Target, recombination protein RecR from Candidatus Kuenenbacteria: MNYPDPIKNLIDNFASLPGIGQKTAERLVFYLLKKGEQEKMIEFGRVLANIKKITPPCPECGNVSENGRCNICSDRKRDKTTLCIVAEAQDIFYLDKTGVYNGIYHVLGGLLSTADGITIKDINTEKIMGRILRQHVREVVMGINPTVEGESTIIYLKKTLREKFPKIKITRLSRGLPMGGDLEYADEITLSSAIKNRSEI

Starting design, an 82-residue minibinder: GETPVERDFRRQMDGQRAYMAALLQWFKDMYRAQGKSEAEVREFEREFRRVLREYERWFFREFNARYGDPGFEEFFEEYRRE

Backbone model:
């Protein structure tokens, strides 16, 4: 049975999201058709349509932000000489929740991957270097998952940063993270240990 | 014959090795295009391969802790030399 085009299009849009298959997308759409209140659906559409505009990335670090610099970059109590590089903005939430890291962050927006087409031009190392100079950064922490993509990105960043800043301390999270290495799935104690026991590379 | 655990490990690690080999070649070509000397490219390759071996040992230890059987350590030592 073929759905009417608007229903099919909405299903396809939900199904395009990671973790949502065709069957789940159908359930969501038909829930909205049967039970959705029109005003709530309109507000959902408005937020969705504008979310990138009203929460642009922090111009300093790439973290999520509502009004210019994010709350971490604006926090005068942070140790601005320790810079933690993360792959994605959400990794900041997992690491910072531990309470054991008091430095600042930089979001890469991805890891090097020939399969995903992410190249060195997509990793803006000049922005990182400019920040190292401005903030007098003494240590760079690689807050990056222990995956093949993560390891290759760390190697590249280390070489690039060491060439410009020969004396900078470069460390990485301890590889004591669970199999898969995803920061999202690590509990707070495991993440705390990974930060505290970071090793120089 | 390899056990089911050994075959699964090999399947996963072979894929990762192939991916890392492609990335290594891509880096070597990129550094040559930037004018790096062959000595500089070889130094990068040595570091890249060292990190890959450390990653493989880490991946083995995690895999062995969850799924390992008698003989899996001997299998890995043999696999690592391939």

The site on RecR combines helical residues (I120, V148, E149, E151, S152, I155, Y156, K158, K159 and E163) with loop residues, including L112, T114, T119, P146, T147, R175 and M179. The binder meets it mainly through helices 1 and 2. All structures and binding effects are computed rather than measured, and may be mistaken. Each design is compared with the template, the best design so far, from which it is made.

## Design 1: Y55L

The predicted call on Y55L is far worse. In the template, Y55 on helix 2 lies against target T147, V148 and E151; with leucine, the binder cannot be placed reliably. Leucine remains hydrophobic, but probably lacks the reach and flat face needed to span these residues.

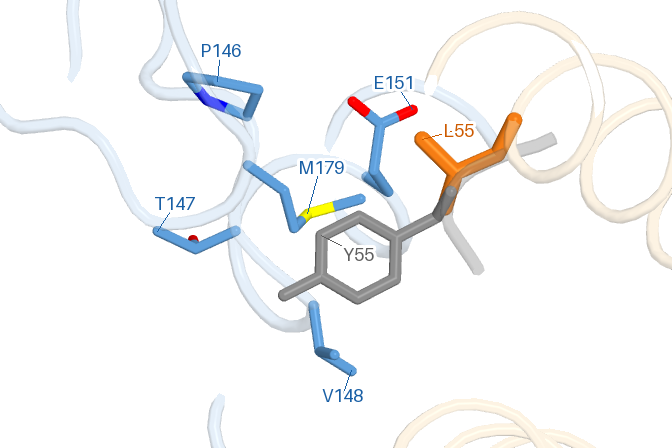
Y55L, with the old side chain in gray, the new one in orange, and target P146, T147, V148, E151 and M179 in blue. Only one of the repeated predictions is pictured each time, with dashes for its possible hydrogen bonds; the text counts only contacts that most of the models share.

## Design 2: Y55M

With Y55M, the binder is predicted to underperform the template by a wide margin. Again, no dependable complex emerges. Methionine is longer and more flexible than leucine, which suggests that a greasy chain alone cannot replace the tyrosine ring over target T147, V148 and E151.

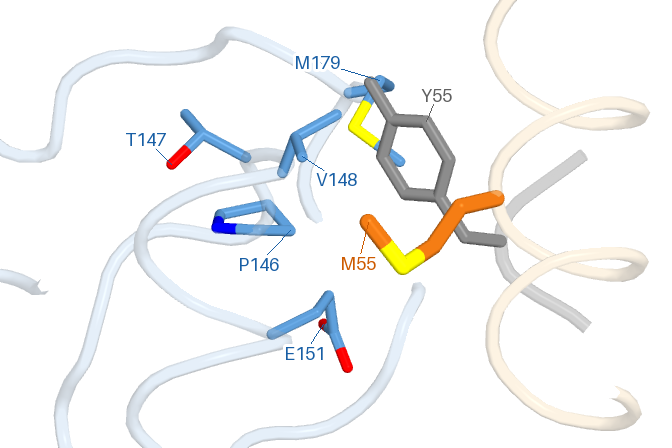
Y55M beside target P146, T147, V148, E151 and M179.

## Design 3: F48Y

In the computational screen, F48Y is predicted to strengthen binding. F48 on helix 2 touches only target I155. Tyrosine keeps that contact, reaches target S152 and hydrogen-bonds to it, so the added hydroxyl appears to find a polar partner without sacrificing ring packing. Binder W26, F27 and M30 also gain contacts, while Y19 loses target S113. F48Y is carried forward.

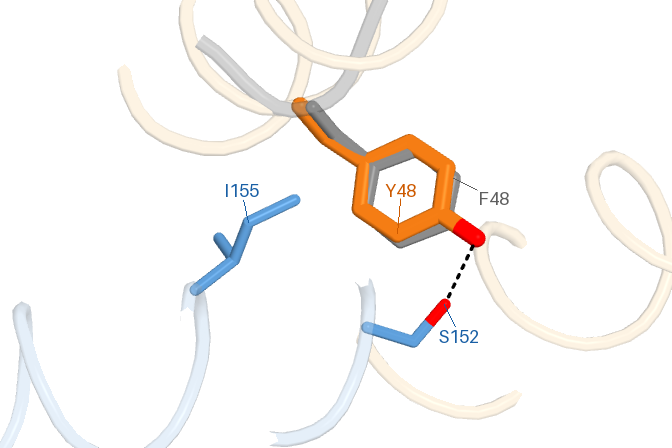
F48Y with target S152 and I155.

## Design 4: V51M

For V51M, the computed call is no real difference. V51 on helix 2 rests on target I155, and methionine extends this contact to target E151. The extra surface may be offset by the cost of ordering a flexible chain. The template keeps valine.

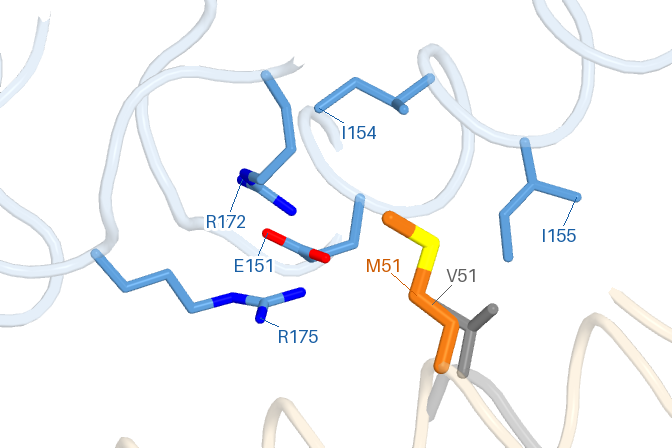
V51M among target E151, I154, I155, R172 and R175.

## Design 5: L23E, Y48F and W58Q

Assessed together, L23E, Y48F and W58Q give a binder expected to underperform the template. On helix 1, E23 retains leucine's contact with target T114 and adds hydrogen bonds to it. Y48F, however, removes the hydrogen bond to target S152. On helix 2, W58Q gives up target P146 and R175, including a bond to the R175 backbone, and keeps only M179. These losses plausibly outweigh the gains, although the three effects are not separated here.

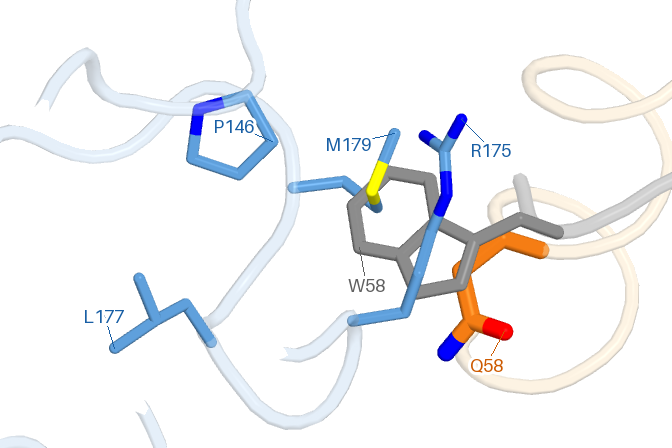
W58Q near target P146, R175, L177 and M179.

## Design 6: Y55T

Y55T is predicted to weaken binding sharply. The binder has no well-defined position on the target. Threonine retains a hydroxyl, but its short, branched side chain probably cannot cover target T147, V148 and E151, and it is also less suited to a helix.

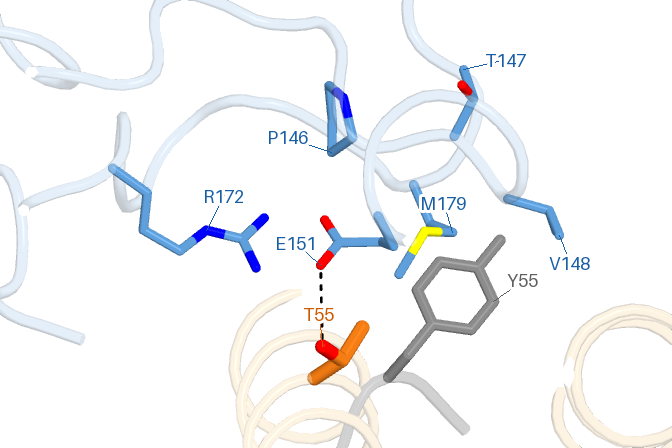
Y55T with target P146, T147, V148, E151, R172 and M179.

## Design 7: M30A, W58V and E62I

For M30A, W58V and E62I combined, the predicted call is far worse. In the template, M30 on helix 1 meets target I120 and Y156, W58 covers target P146, R175 and M179, and E62 on helix 2 also touches M179. The mutant yields no trustworthy arrangement. Shrinking side chains on both helices may remove too much packing, but no single mutation can be blamed.

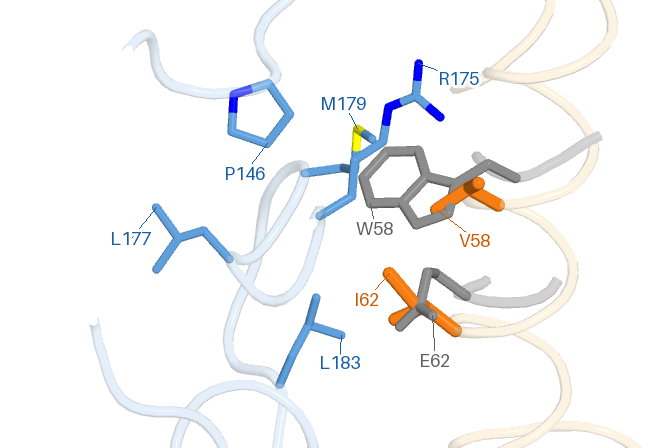
W58V and E62I beside target P146, R175, L177, M179 and L183.

## Design 8: F27Y

With F27Y, the modelled binder falls far short of the template. F27 on helix 1 sits among target L112, S152 and Y156, and tyrosine leaves the binding mode uncertain. This largely nonpolar patch may offer the hydroxyl neither room nor a well-placed partner, unlike the surroundings of binder position 48.

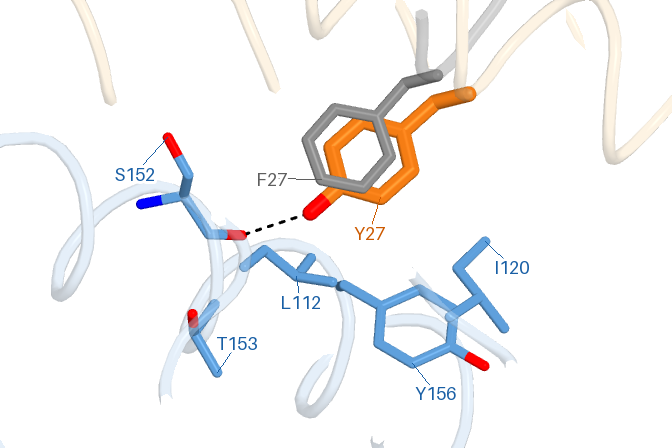
F27Y among target L112, I120, S152, T153 and Y156.

## Design 9: F44V

The screen predicts that F44V greatly weakens binding. F44 on helix 2 lies across target I155 and K159, whereas the valine variant cannot be positioned with confidence. A phenyl ring can cover both isoleucine and the hydrocarbon stem of lysine, and valine is probably too short to do so.

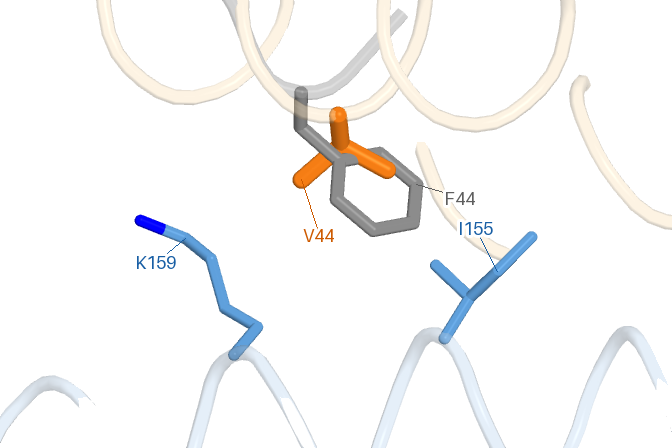
F44V with target I155 and K159.

## Design 10: W26Q

The predicted call on W26Q is essentially no difference. W26 on helix 1 contacts target L112, T114, T119 and I120, while glutamine only grazes T114. New contacts from binder Y19 to target T114 and from binder F27 to target I120 may compensate. The mutation is not retained.

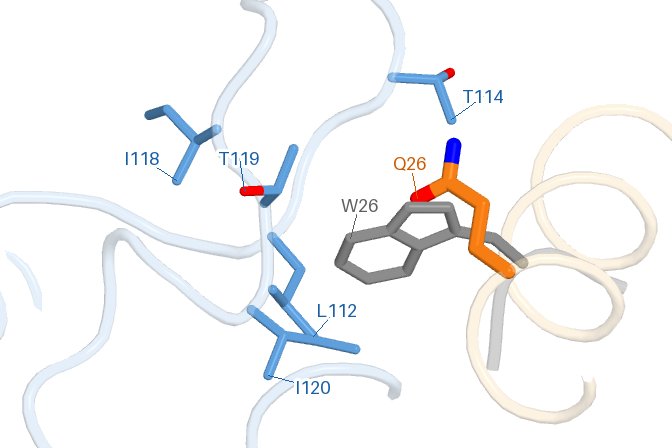
W26Q near target L112, T114, I118, T119 and I120.

## Design 11: F27N

Carrying F27N, the binder is expected to perform far below the template. The ring that meets target L112, S152 and Y156 becomes a small polar amide, and no reliable complex results. Together with F27Y, this suggests that the position needs nonpolar bulk of a closely fitting size.

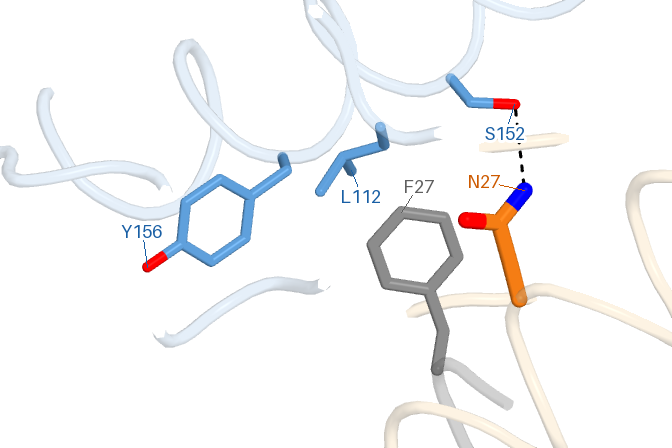
F27N beside target L112, S152 and Y156.

## Design 12: L52M

In the screen, L52M is predicted to strengthen binding. L52 on helix 2 makes no consistent contact with RecR, but methionine reaches target E151 and S152. Its longer, unbranched chain probably fills space that leucine leaves open. Binder Y55 also gains target P146, while W58 loses target M179. L52M joins F48Y in the template.

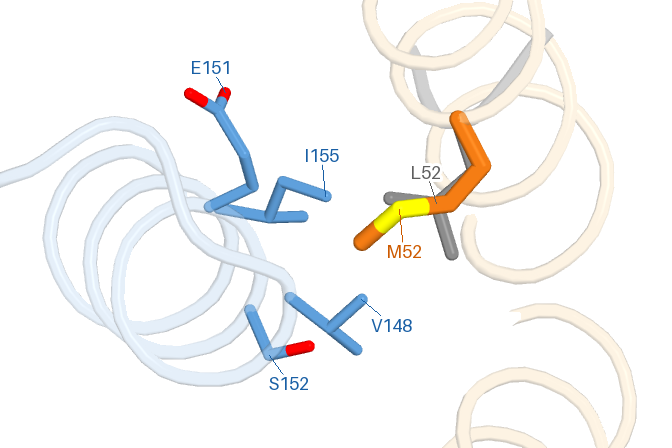
L52M with target V148, E151, S152 and I155.

## Design 13: Q16F

For Q16F, the computed call is far worse. Both side chains at this helix 1 position touch target V148. Elsewhere, binder Y55 loses target P146, and binder K36 is no longer close to the like-charged target K159. These modest shifts do not explain so large a decline.

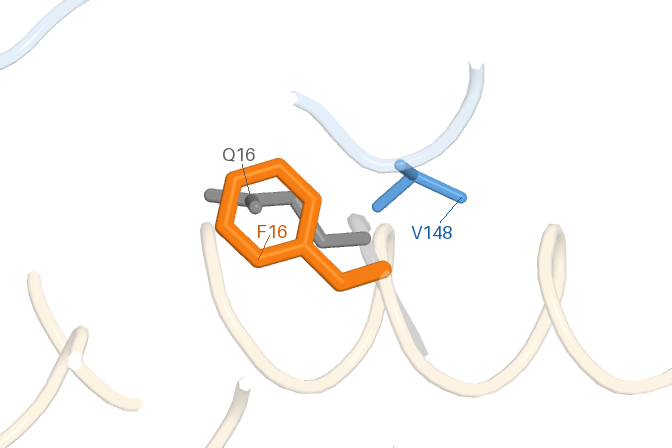
Q16F next to target V148.

## Design 14: R66W

With R66W, the binder is predicted to perform much like the template. R66 on helix 2 leans on target M179, whereas tryptophan makes no lasting contact. The arginine's packing therefore seems to contribute little. The template is unchanged.

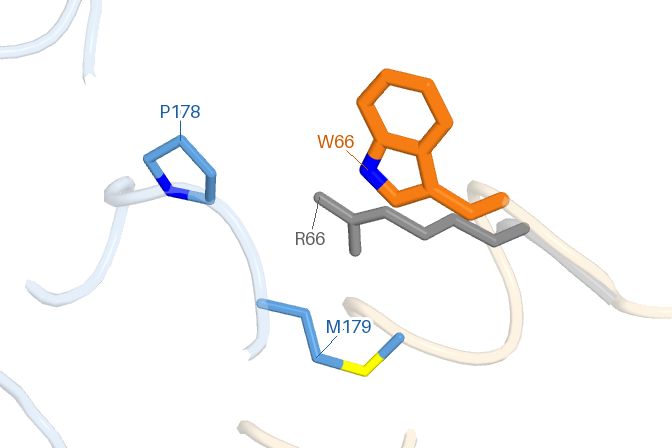
R66W near target P178 and M179.

## Design 15: Y19R, W26M and M30F

Together, Y19R, W26M and M30F, all on helix 1, are predicted to strengthen binding. Y19 touches target V148 and E149 and hydrogen-bonds to E149 and the T114 backbone; arginine instead concentrates on E149, forming a salt bridge. M26 preserves tryptophan's contacts with target L112, T119 and I120, while F30 keeps target I120 but loses Y156.

Binder A22 and L23 gain target T114 and L112, respectively. Like-charge approaches of binder K36 and R50 to target K159 and K158 disappear, as does the salt bridge from binder E47 to K158. The new charge pair is a plausible contributor, but no variant isolates it. All three mutations are carried forward.

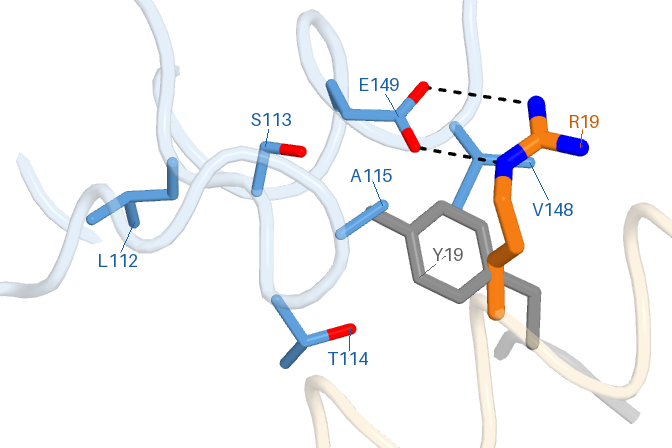
Y19R among target L112, S113, T114, A115, V148 and E149.

## Design 16: K36H

The predicted call on K36H is no appreciable difference. K36, in a binder loop, forms a salt bridge with target E163, and histidine has no stable partner. The bridge may be worth little because water competes for exposed charges. Lysine stays.

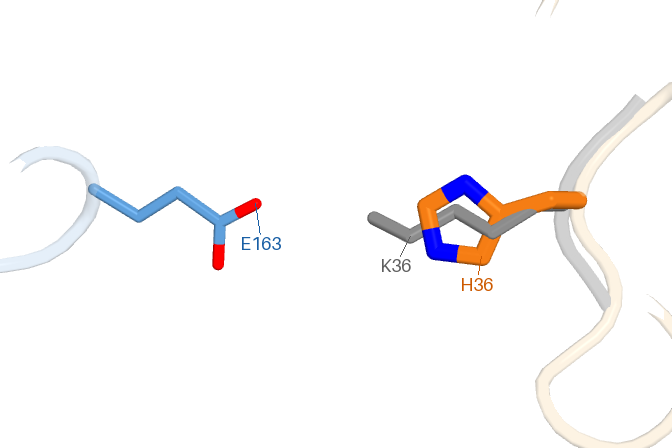
K36H with target E163.

## What the predictions favor

The best design carries Y19R, W26M, M30F, F48Y and L52M. It is predicted to be far better than the starting design, and its interface is modelled with confidence.

Its sequence is: GETPVERDFRRQMDGQRARMAALLQMFKDFYRAQGKSEAEVREFEREYRRVMREYERWFFREFNARYGDPGFEEFFEEYRRE

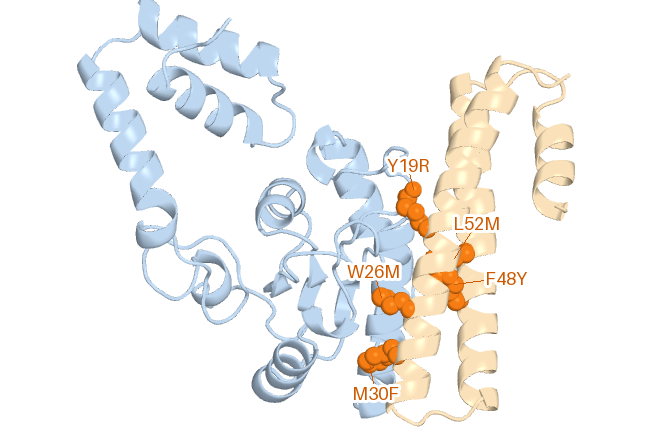
The whole final complex, with RecR in pale blue, the binder in pale orange and the side chains that differ from the start as orange spheres.

The predictions favor an interface carried by binder aromatics: F27 among target L112, I120, S152 and Y156, F44 over target I155 and K159, and Y55 across target P146 to V148 and E151. Around target S152, they reward a hydrogen-bonding tyrosine at binder position 48 and a long, flexible methionine at 52. Arginine at 19, facing target E149, is favored as a set with the nonpolar M26 and F30. Binder W58, against target P146 and R175, appears worth keeping, although it is only ever mutated alongside other positions.

The changes to avoid are non-aromatic replacements at binder position 55, a small side chain at 44, polar groups at 27 and phenylalanine in place of Q16. The single mutations tested at 26, 36, 51 and 66 leave predicted binding about the same, so gaining or losing a contact does not by itself make a design better or worse.